# Side-chain preferences of a minibinder against a bacterial histidine kinase

A phenylalanine in a loop, flanked by lysines and lying between a helix and a β-strand, was the most distinctive residue of the target site. The target was a bacterial histidine kinase, possibly a single domain of it, and the design was a 71-residue minibinder. All structures and binding effects described here were computed, and none was measured experimentally.

Target sequence: MLCSDYQLSENDNLVSRSQAKRLTAGLDKFKKVVLDFSSINLIGQGFADEVFRVFQNDHPDIEIIPTNAGEDVMRMIMHVLNRK

Starting binder: SSSEYVVVAFVFPVAATSPEGARRGLRMIERYMRMFRRMLRRGEISEEEFRAIEELYEFYRRELEEVIAAQ

Modelled complex:
């Protein structure tokens, strides 16, 4: 039986700040960054916080645009942006 | 200085920790690089922007190759 879902394994999920820091290394030369989440079902709070809050606050002139993000990914993004 | 701005379609593979995920990520990088090459030929991005994208994806490619080599 083959699942036609292109989802990666749990070990390939975007979960940590260190993964986010590797992603954002070198992005400061771009003015617009589109992040394609089409094969990603979940992201970790640390990853989301580092990309969408910490890096964004350090680079307010860079537009970060998530695309193809599912409901769970968008929920985590909104969670870190709306924290207490 | 050249103020760069580019639409970068970022791929899952930076997070890949398995050889299967890393190989899939290398294929995605190849697809995105073909797209950026097409955009360059159409004048939709500059050569300077294309080179910045190329440098970034070369770094990601090396990261993925290390994942495969570690097995």
């Amino acid at each position: 039986m083959l699942c036609s879902d292109y989802q990666l394994s749990e070990n390939d999920n975007l979960v940590s700040r260190s993964q986010a820091k590797r992603l954002t290394a070198g992005l400061d030369k771009f003015k617009k960054v589109v992040l394609d989440f089409s094969s990603i079902n979940l992201i970790g709070q640390g990853f989301a916080d580092e990309v969408f809050r910490v890096f964004q606050n350090d680079h307010p002139d860079i537009e970060i645009i998530p695309t193809n993000a599912g409901e769970d990914v968008m929920r985590m993004i909104m969670h870190v942006l709306n924290r207490k | 200085s050249s103020s760069e701005y580019v639409v970068v379609a970022f791929v899952f593979p930076v997070a890949a920790t398995s050889p299967e995920g890393a190989r899939r990520g290398l294929r995605m990088i190849e697809r995105y690089m073909r797209m950026f090459r097409r955009m360059l030929r159409r004048g939709e991005i500059s050569e300077e922007e294309f080179r910045a994208i190329e440098e970034l994806y070369e770094f990601y490619r090396r990261e993925l190759e290390e994942v495969i080599a570690a097995q």

In the starting model, binder V6, A52, I53 and L56 surrounded that phenylalanine, target F30. Binder E55 formed a salt bridge with target K29, and binder Y60 lay against target L23 and hydrogen-bonded to its backbone. Each variant was made from, and compared with, the best binder so far, termed the parent sequence. Residues below belong to the binder unless assigned to the target.

## 1. V6Y and A52I

Predicted binding was essentially unchanged by V6Y with A52I, and the parent sequence was kept. In the binder's strand, V6 had rested on target F30, whereas tyrosine only grazed target F30 and K32. In the second helix, I52 kept target F30 and reached target K29. A loss and a gain may have cancelled.

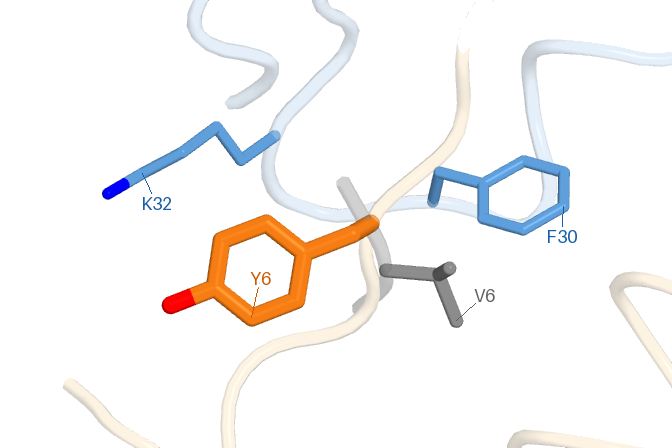
V6Y near target F30 and K32, with the old side chain gray, the new one orange and target residues blue. Each close-up shows one of several predicted models, with close polar atoms joined by dashes; a bond that most other predictions lack is treated as absent in the text.

## 2. Y5S, V6Y and Y60R

The variant carrying Y5S, V6Y and Y60R was predicted to bind worse and was discarded. It could not be placed reliably on the target. Losing the Y60 ring and its hydrogen bond at target L23 was a plausible cause, but the mutations could not be separated.

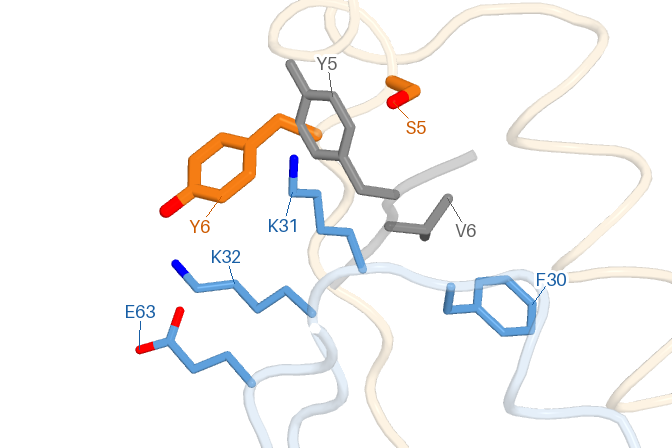
V6Y and Y5S overlaid on the earlier design's pose, with target F30, K31, K32 and E63.

## 3. V6Y, A9V and F10W

Together, V6Y, A9V and F10W improved predicted binding, and all entered the parent sequence. Where A9 had only brushed target V34, V9 formed backbone hydrogen bonds with target V34 and D36. W10 lay against and hydrogen-bonded to target D36, position 6 shifted from target F30 to K32, and V11 gained target L35. Valine favors extended backbones and may have encouraged pairing between the binder and target strands, although no mutation was isolated here.

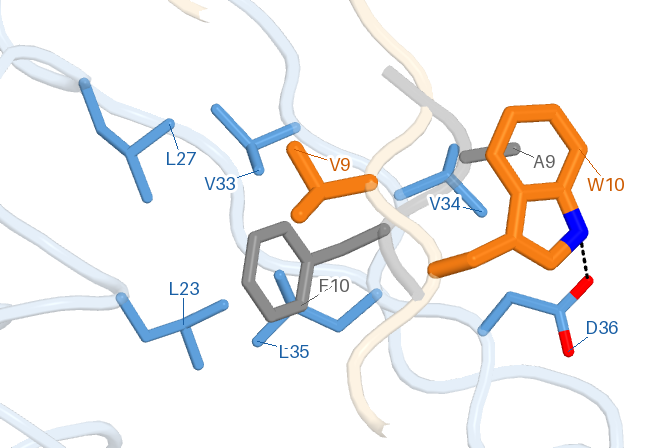
A9V and F10W with target L23, L27 and V33 to D36.

## 4. I53A and E55M

The pair I53A and E55M was predicted to be damaging and was dropped. In the second helix, alanine scarcely reached target F30, which isoleucine had helped cover, and uncharged methionine gave up the salt bridge to target K29. T17 also lost a hydrogen bond to target D12. Either mutation could have been responsible.

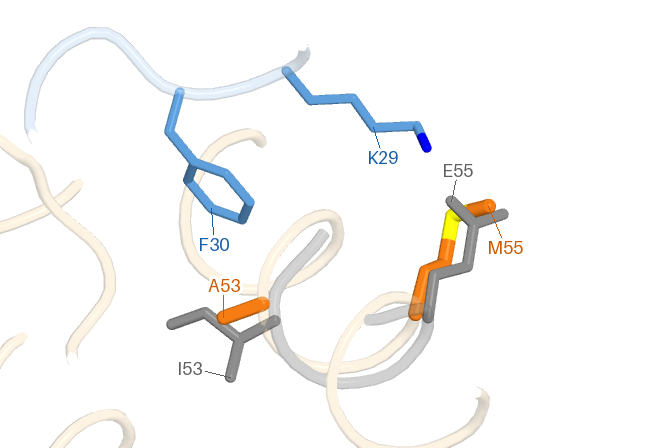
E55M and I53A beside target K29 and F30.

## 5. S3N and E55D

S3N with E55D was predicted to be tolerated, without a gain, so the parent sequence stood. Near the N-terminus, N3 made glancing contact with target K29 to K31, where serine had made nothing lasting. The shorter D55 kept its charge but lost the salt bridge to target K29, suggesting that this bridge was dispensable.

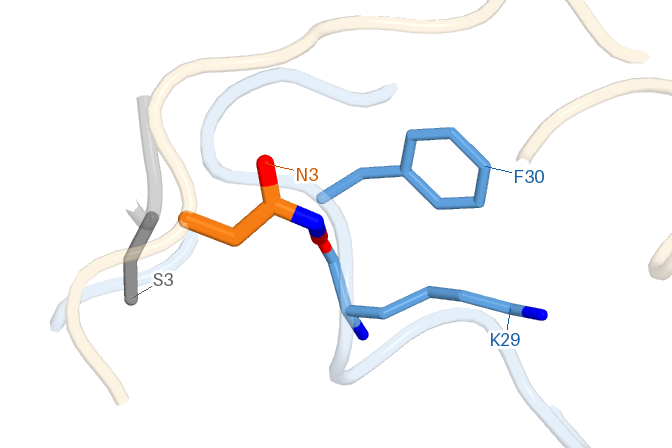
S3N near target K29 and F30.

## 6. Y60R

Y60R alone sharply reduced predicted binding and was rejected. Tyrosine in the second helix had offered target L23 both a ring to lie against and a hydrogen bond to its backbone. The variant had no dependable binding geometry, perhaps because flexible, charged arginine suited this nonpolar surface poorly.

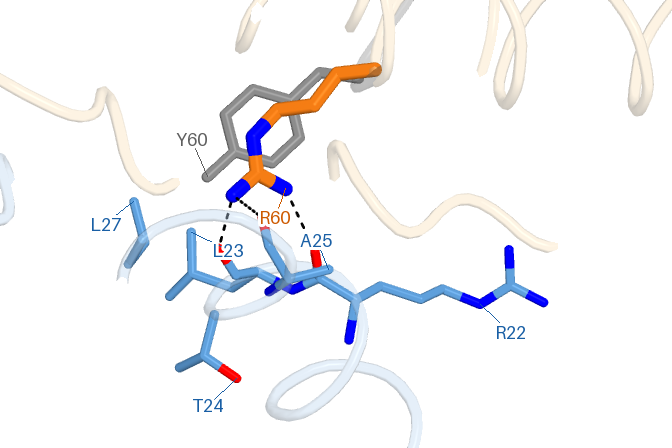
Y60R with target R22 to A25 and L27.

## 7. F12D

F12D was predicted to be advantageous and was carried forward. In the loop after the binder's strand, phenylalanine had only skimmed target Y6, D36, S38 and I40, whereas aspartate settled against target S39 and I40. Y60 took over from V14 in lying against target R22, and T17 lost a hydrogen bond to target D12. A small polar residue may have fitted this serine-rich edge better than a poorly buried ring.

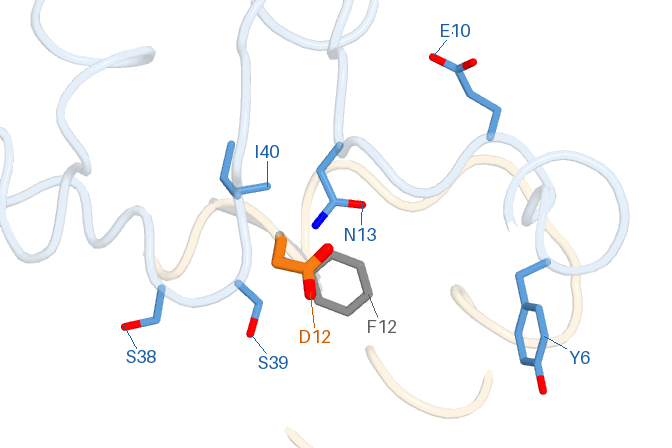
F12D among target Y6, E10, N13, S38, S39 and I40.

## 8. Y5E and V9A

Y5E with V9A came out far behind in the prediction and was not retained. Just before the strand, Y5 had covered target F30 and paired its backbone with target K31 and K32; glutamate kept only a faint contact with target K31. A9 lost the contacts with target L23 and L35 and the backbone bond to target D36. The strand pairing thus appeared weakened at both ends.

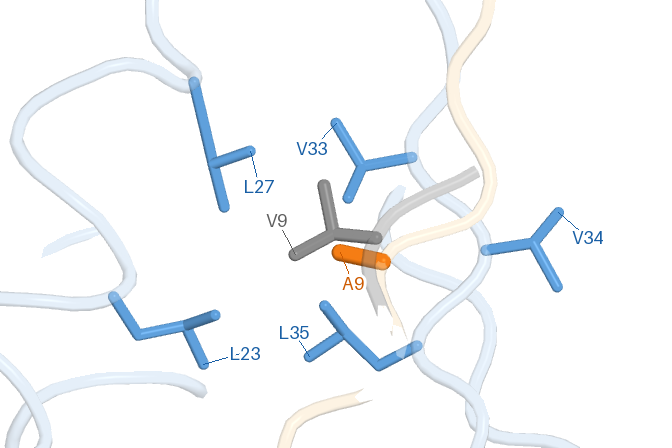
V9A facing target L23, L27, V33, V34 and L35.

## 9. Y6V, V9A and T17E

The combination of Y6V, V9A and T17E was predicted to bind much worse and was set aside. Positions 6 and 17 still met target K32 and Q19, respectively. A9 kept its backbone bonds but no longer reached target L23 or L35, while V11 lost target L23 and Y60 lost target R22. Suspicion fell on V9A, shared with the preceding variant.

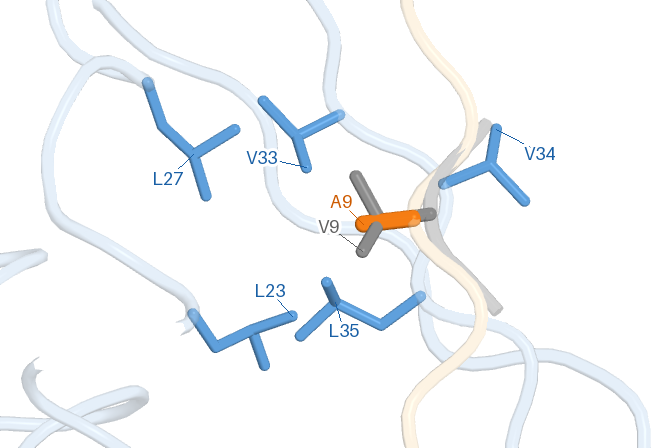
V9A with target L23, L27 and V33 to L35.

## 10. V7I, D12E and Y60W

Predicted binding was greatly reduced by V7I, D12E and Y60W, and none was kept. The larger I7 and E12 retained their partners, but W60, though still against target R22 and L23, lacked tyrosine's hydrogen bond. Y5 also lost its backbone pairing with target K31 and K32. Added bulk may have displaced the start of the strand, though no single mutation could be blamed.

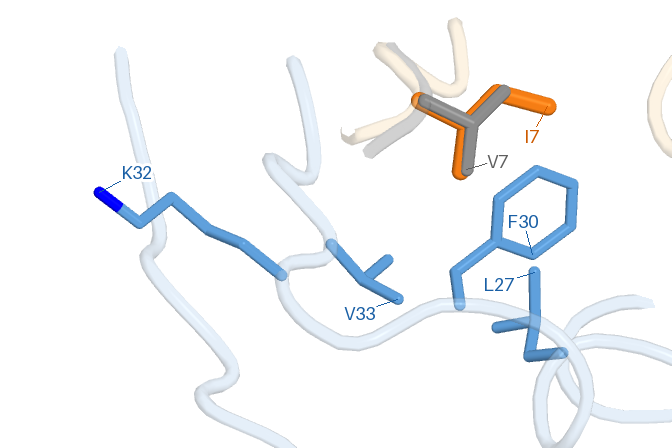
V7I beside target L27, F30, K32 and V33.

## 11. P13G and L64Y

The variant with P13G and L64Y was predicted to bind better and became the parent sequence. Loop position 13 had no lasting target contact before or after, and position 64 in the second helix gave up a marginal one with target R22. Elsewhere, Y6 gained target V34 and binder Y32 hydrogen-bonded to target D36. W10 no longer lay against that aspartate, and the V14 and A16 backbones lost their bonds to target R22. The benefit was presumably indirect, through a freer loop or altered internal packing.

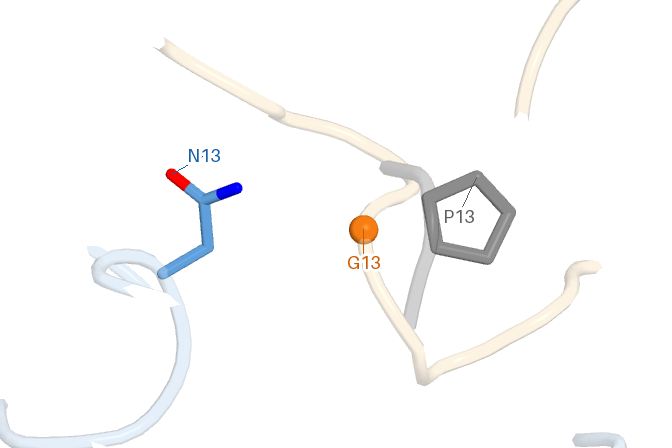
P13G near target N13.

## 12. V11I, A52F and L56E

V11I, A52F and L56E were jointly predicted to be severely damaging and were discarded. No reliable complex emerged. In the parent sequence, V11 had nestled among target L23, F37, I40 and F47, A52 had met target F30, and L56 had covered target L27 and F30. Crowding or a charge on this hydrophobic surface could each have explained the result.

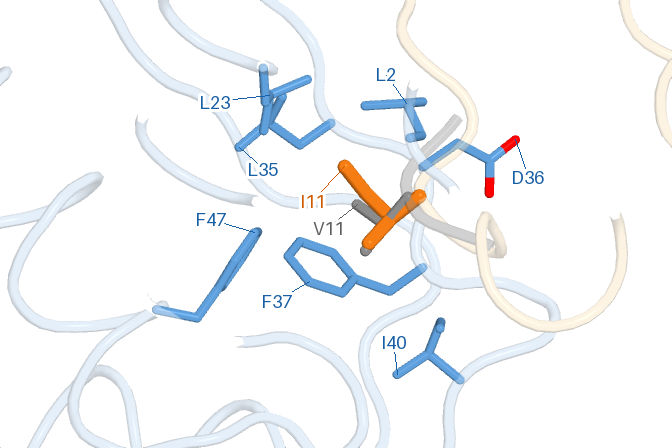
V11I among target L2, L23, L35, D36, F37, I40 and F47.

## 13. Y60R

On the updated parent sequence, Y60R came out far behind in the prediction and was rejected. Tyrosine now only grazed target L23 and L27, and arginine was similarly peripheral at target R22 and L23. Binder D12 lost target S39, while W10 regained target D36. These modest changes did not explain so large an effect; tyrosine may also have supported the binder's fold.

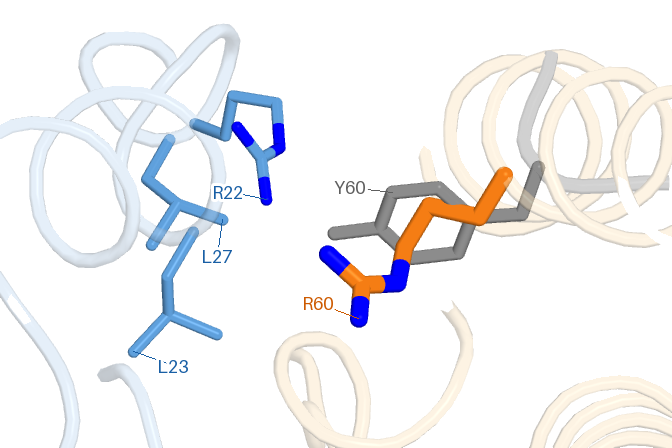
Y60R near target R22, L23 and L27.

## 14. A52I

A52I alone was predicted to bind much worse and was not adopted. Isoleucine kept alanine's contact with target F30 and added target K29, so the contacts offered no explanation. It had been tolerated alongside V6Y in variant 1, suggesting that its cost depended on the surrounding sequence.

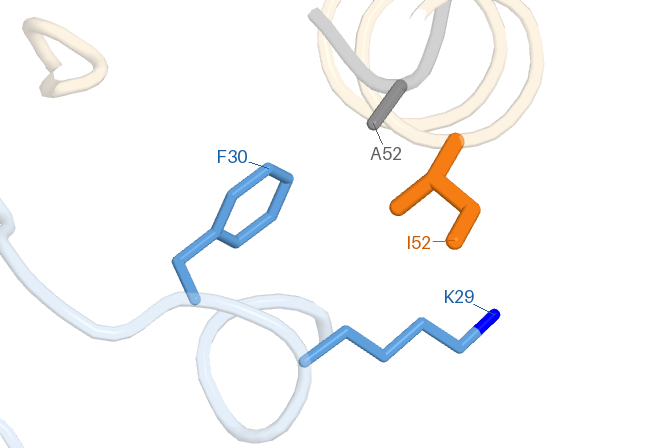
A52I beside target K29 and F30.

## 15. V9A and Y60R

Combining V9A with Y60R strongly reduced predicted binding, and the parent sequence remained. A9 kept its backbone bonds but lost target L35, and binder D12 lost target S39. A hydrogen bond from R60 to the backbone of target L23 and renewed contact between W10 and target D36 evidently did not compensate.

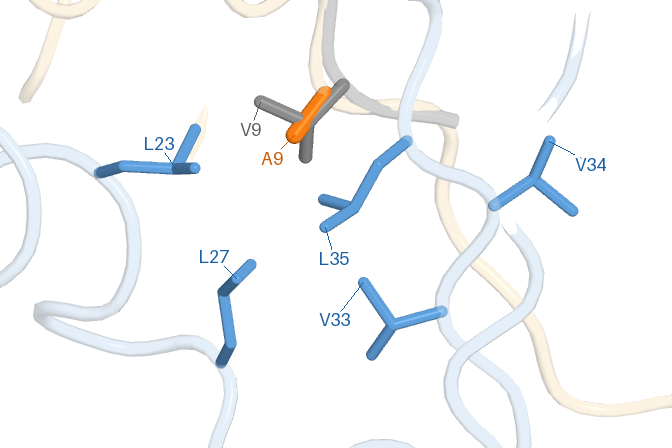
V9A near target L23, L27, V33, V34 and L35.

## 16. V9A

By itself, V9A was predicted to be highly damaging and was dropped. Backbone bonds to target V34 and D36 survived, but the contact with target L35 disappeared. Binder D12, Y32 and L56 also lost their respective interactions with target S39, D36 and F30. Valine's branched side chain therefore seemed to seat the strand and steady the wider interface.

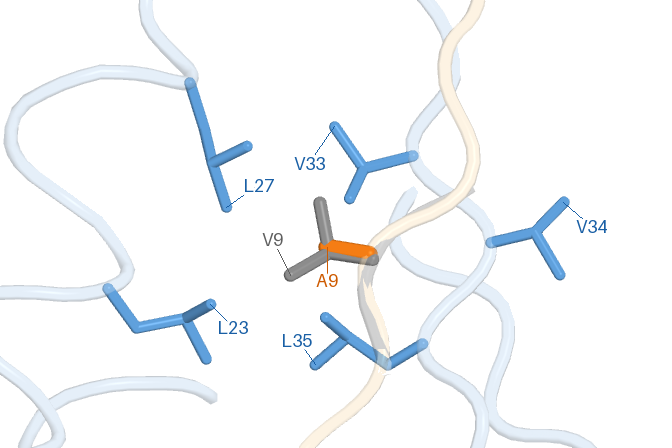
V9A opposite target L23, L27 and V33 to L35.

## 17. Y5L, V7I and D12L

Y5L, V7I and D12L together came out far behind in the prediction and were not kept. L5 and I7 preserved their contacts, but L12 held only target I40, losing target S39, and A52 left target F30. Gains by W10 at target D36 and S38 and by Y60 at target L23 did not offset this. As in variant 10, V7I accompanied a change at position 12, leaving the cause unresolved.

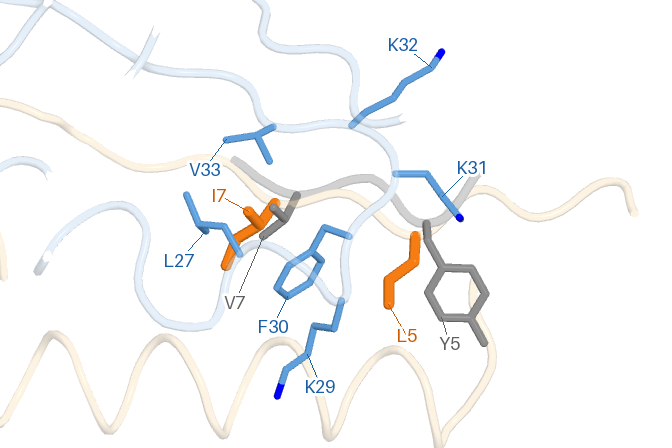
V7I and Y5L with target L27 and K29 to V33.

## The final design and the preferences of the site

Variant 11 was the best design, carrying V6Y, A9V, F10W, F12D, P13G and L64Y. It was predicted to bind far better than the starting binder, with a confidently modelled interface.

Final binder: SSSEYYVVVWVDGVAATSPEGARRGLRMIERYMRMFRRMLRRGEISEEEFRAIEELYEFYRREYEEVIAAQ

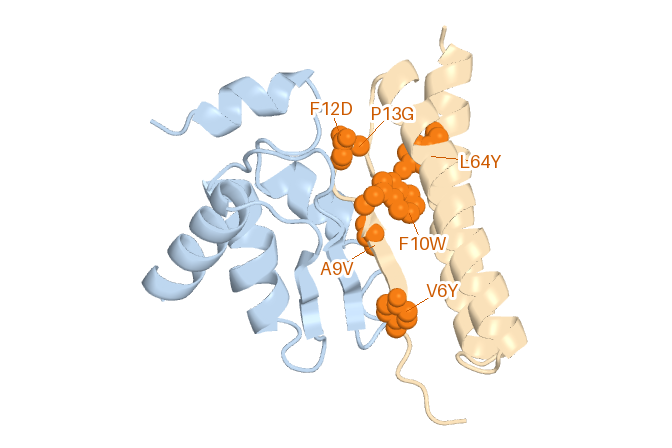
The final complex, with the target pale blue, the binder pale orange and side chains that differ from the start as orange spheres.

The predictions favored a binder that paired its backbone, at positions 5, 7, 9 and 11, with the target between K31 and D36 and covered the adjoining hydrophobic surface. Single mutations supported valine at 9 against target L35, aspartate at 12 beside target S39 and I40, a small alanine at 52, and tyrosine at 60 near target L23. Evidence from combined mutations was weaker, but was consistent with keeping Y5, V7, I53 and L56 around target F30, V11 in its hydrophobic pocket, and G13 together with Y64. The salt bridge from E55 appeared optional.

The clearest changes to avoid were alanine at 9, arginine at 60 and, in the final background, isoleucine at 52. Extra bulk at 7 or 11, longer replacements for aspartate at 12 and negative charge beside target F30 occurred only in combinations predicted to bind much worse. Overall, the predictions favored strand pairing backed by closely fitting nonpolar side chains, with a short polar residue at its edge.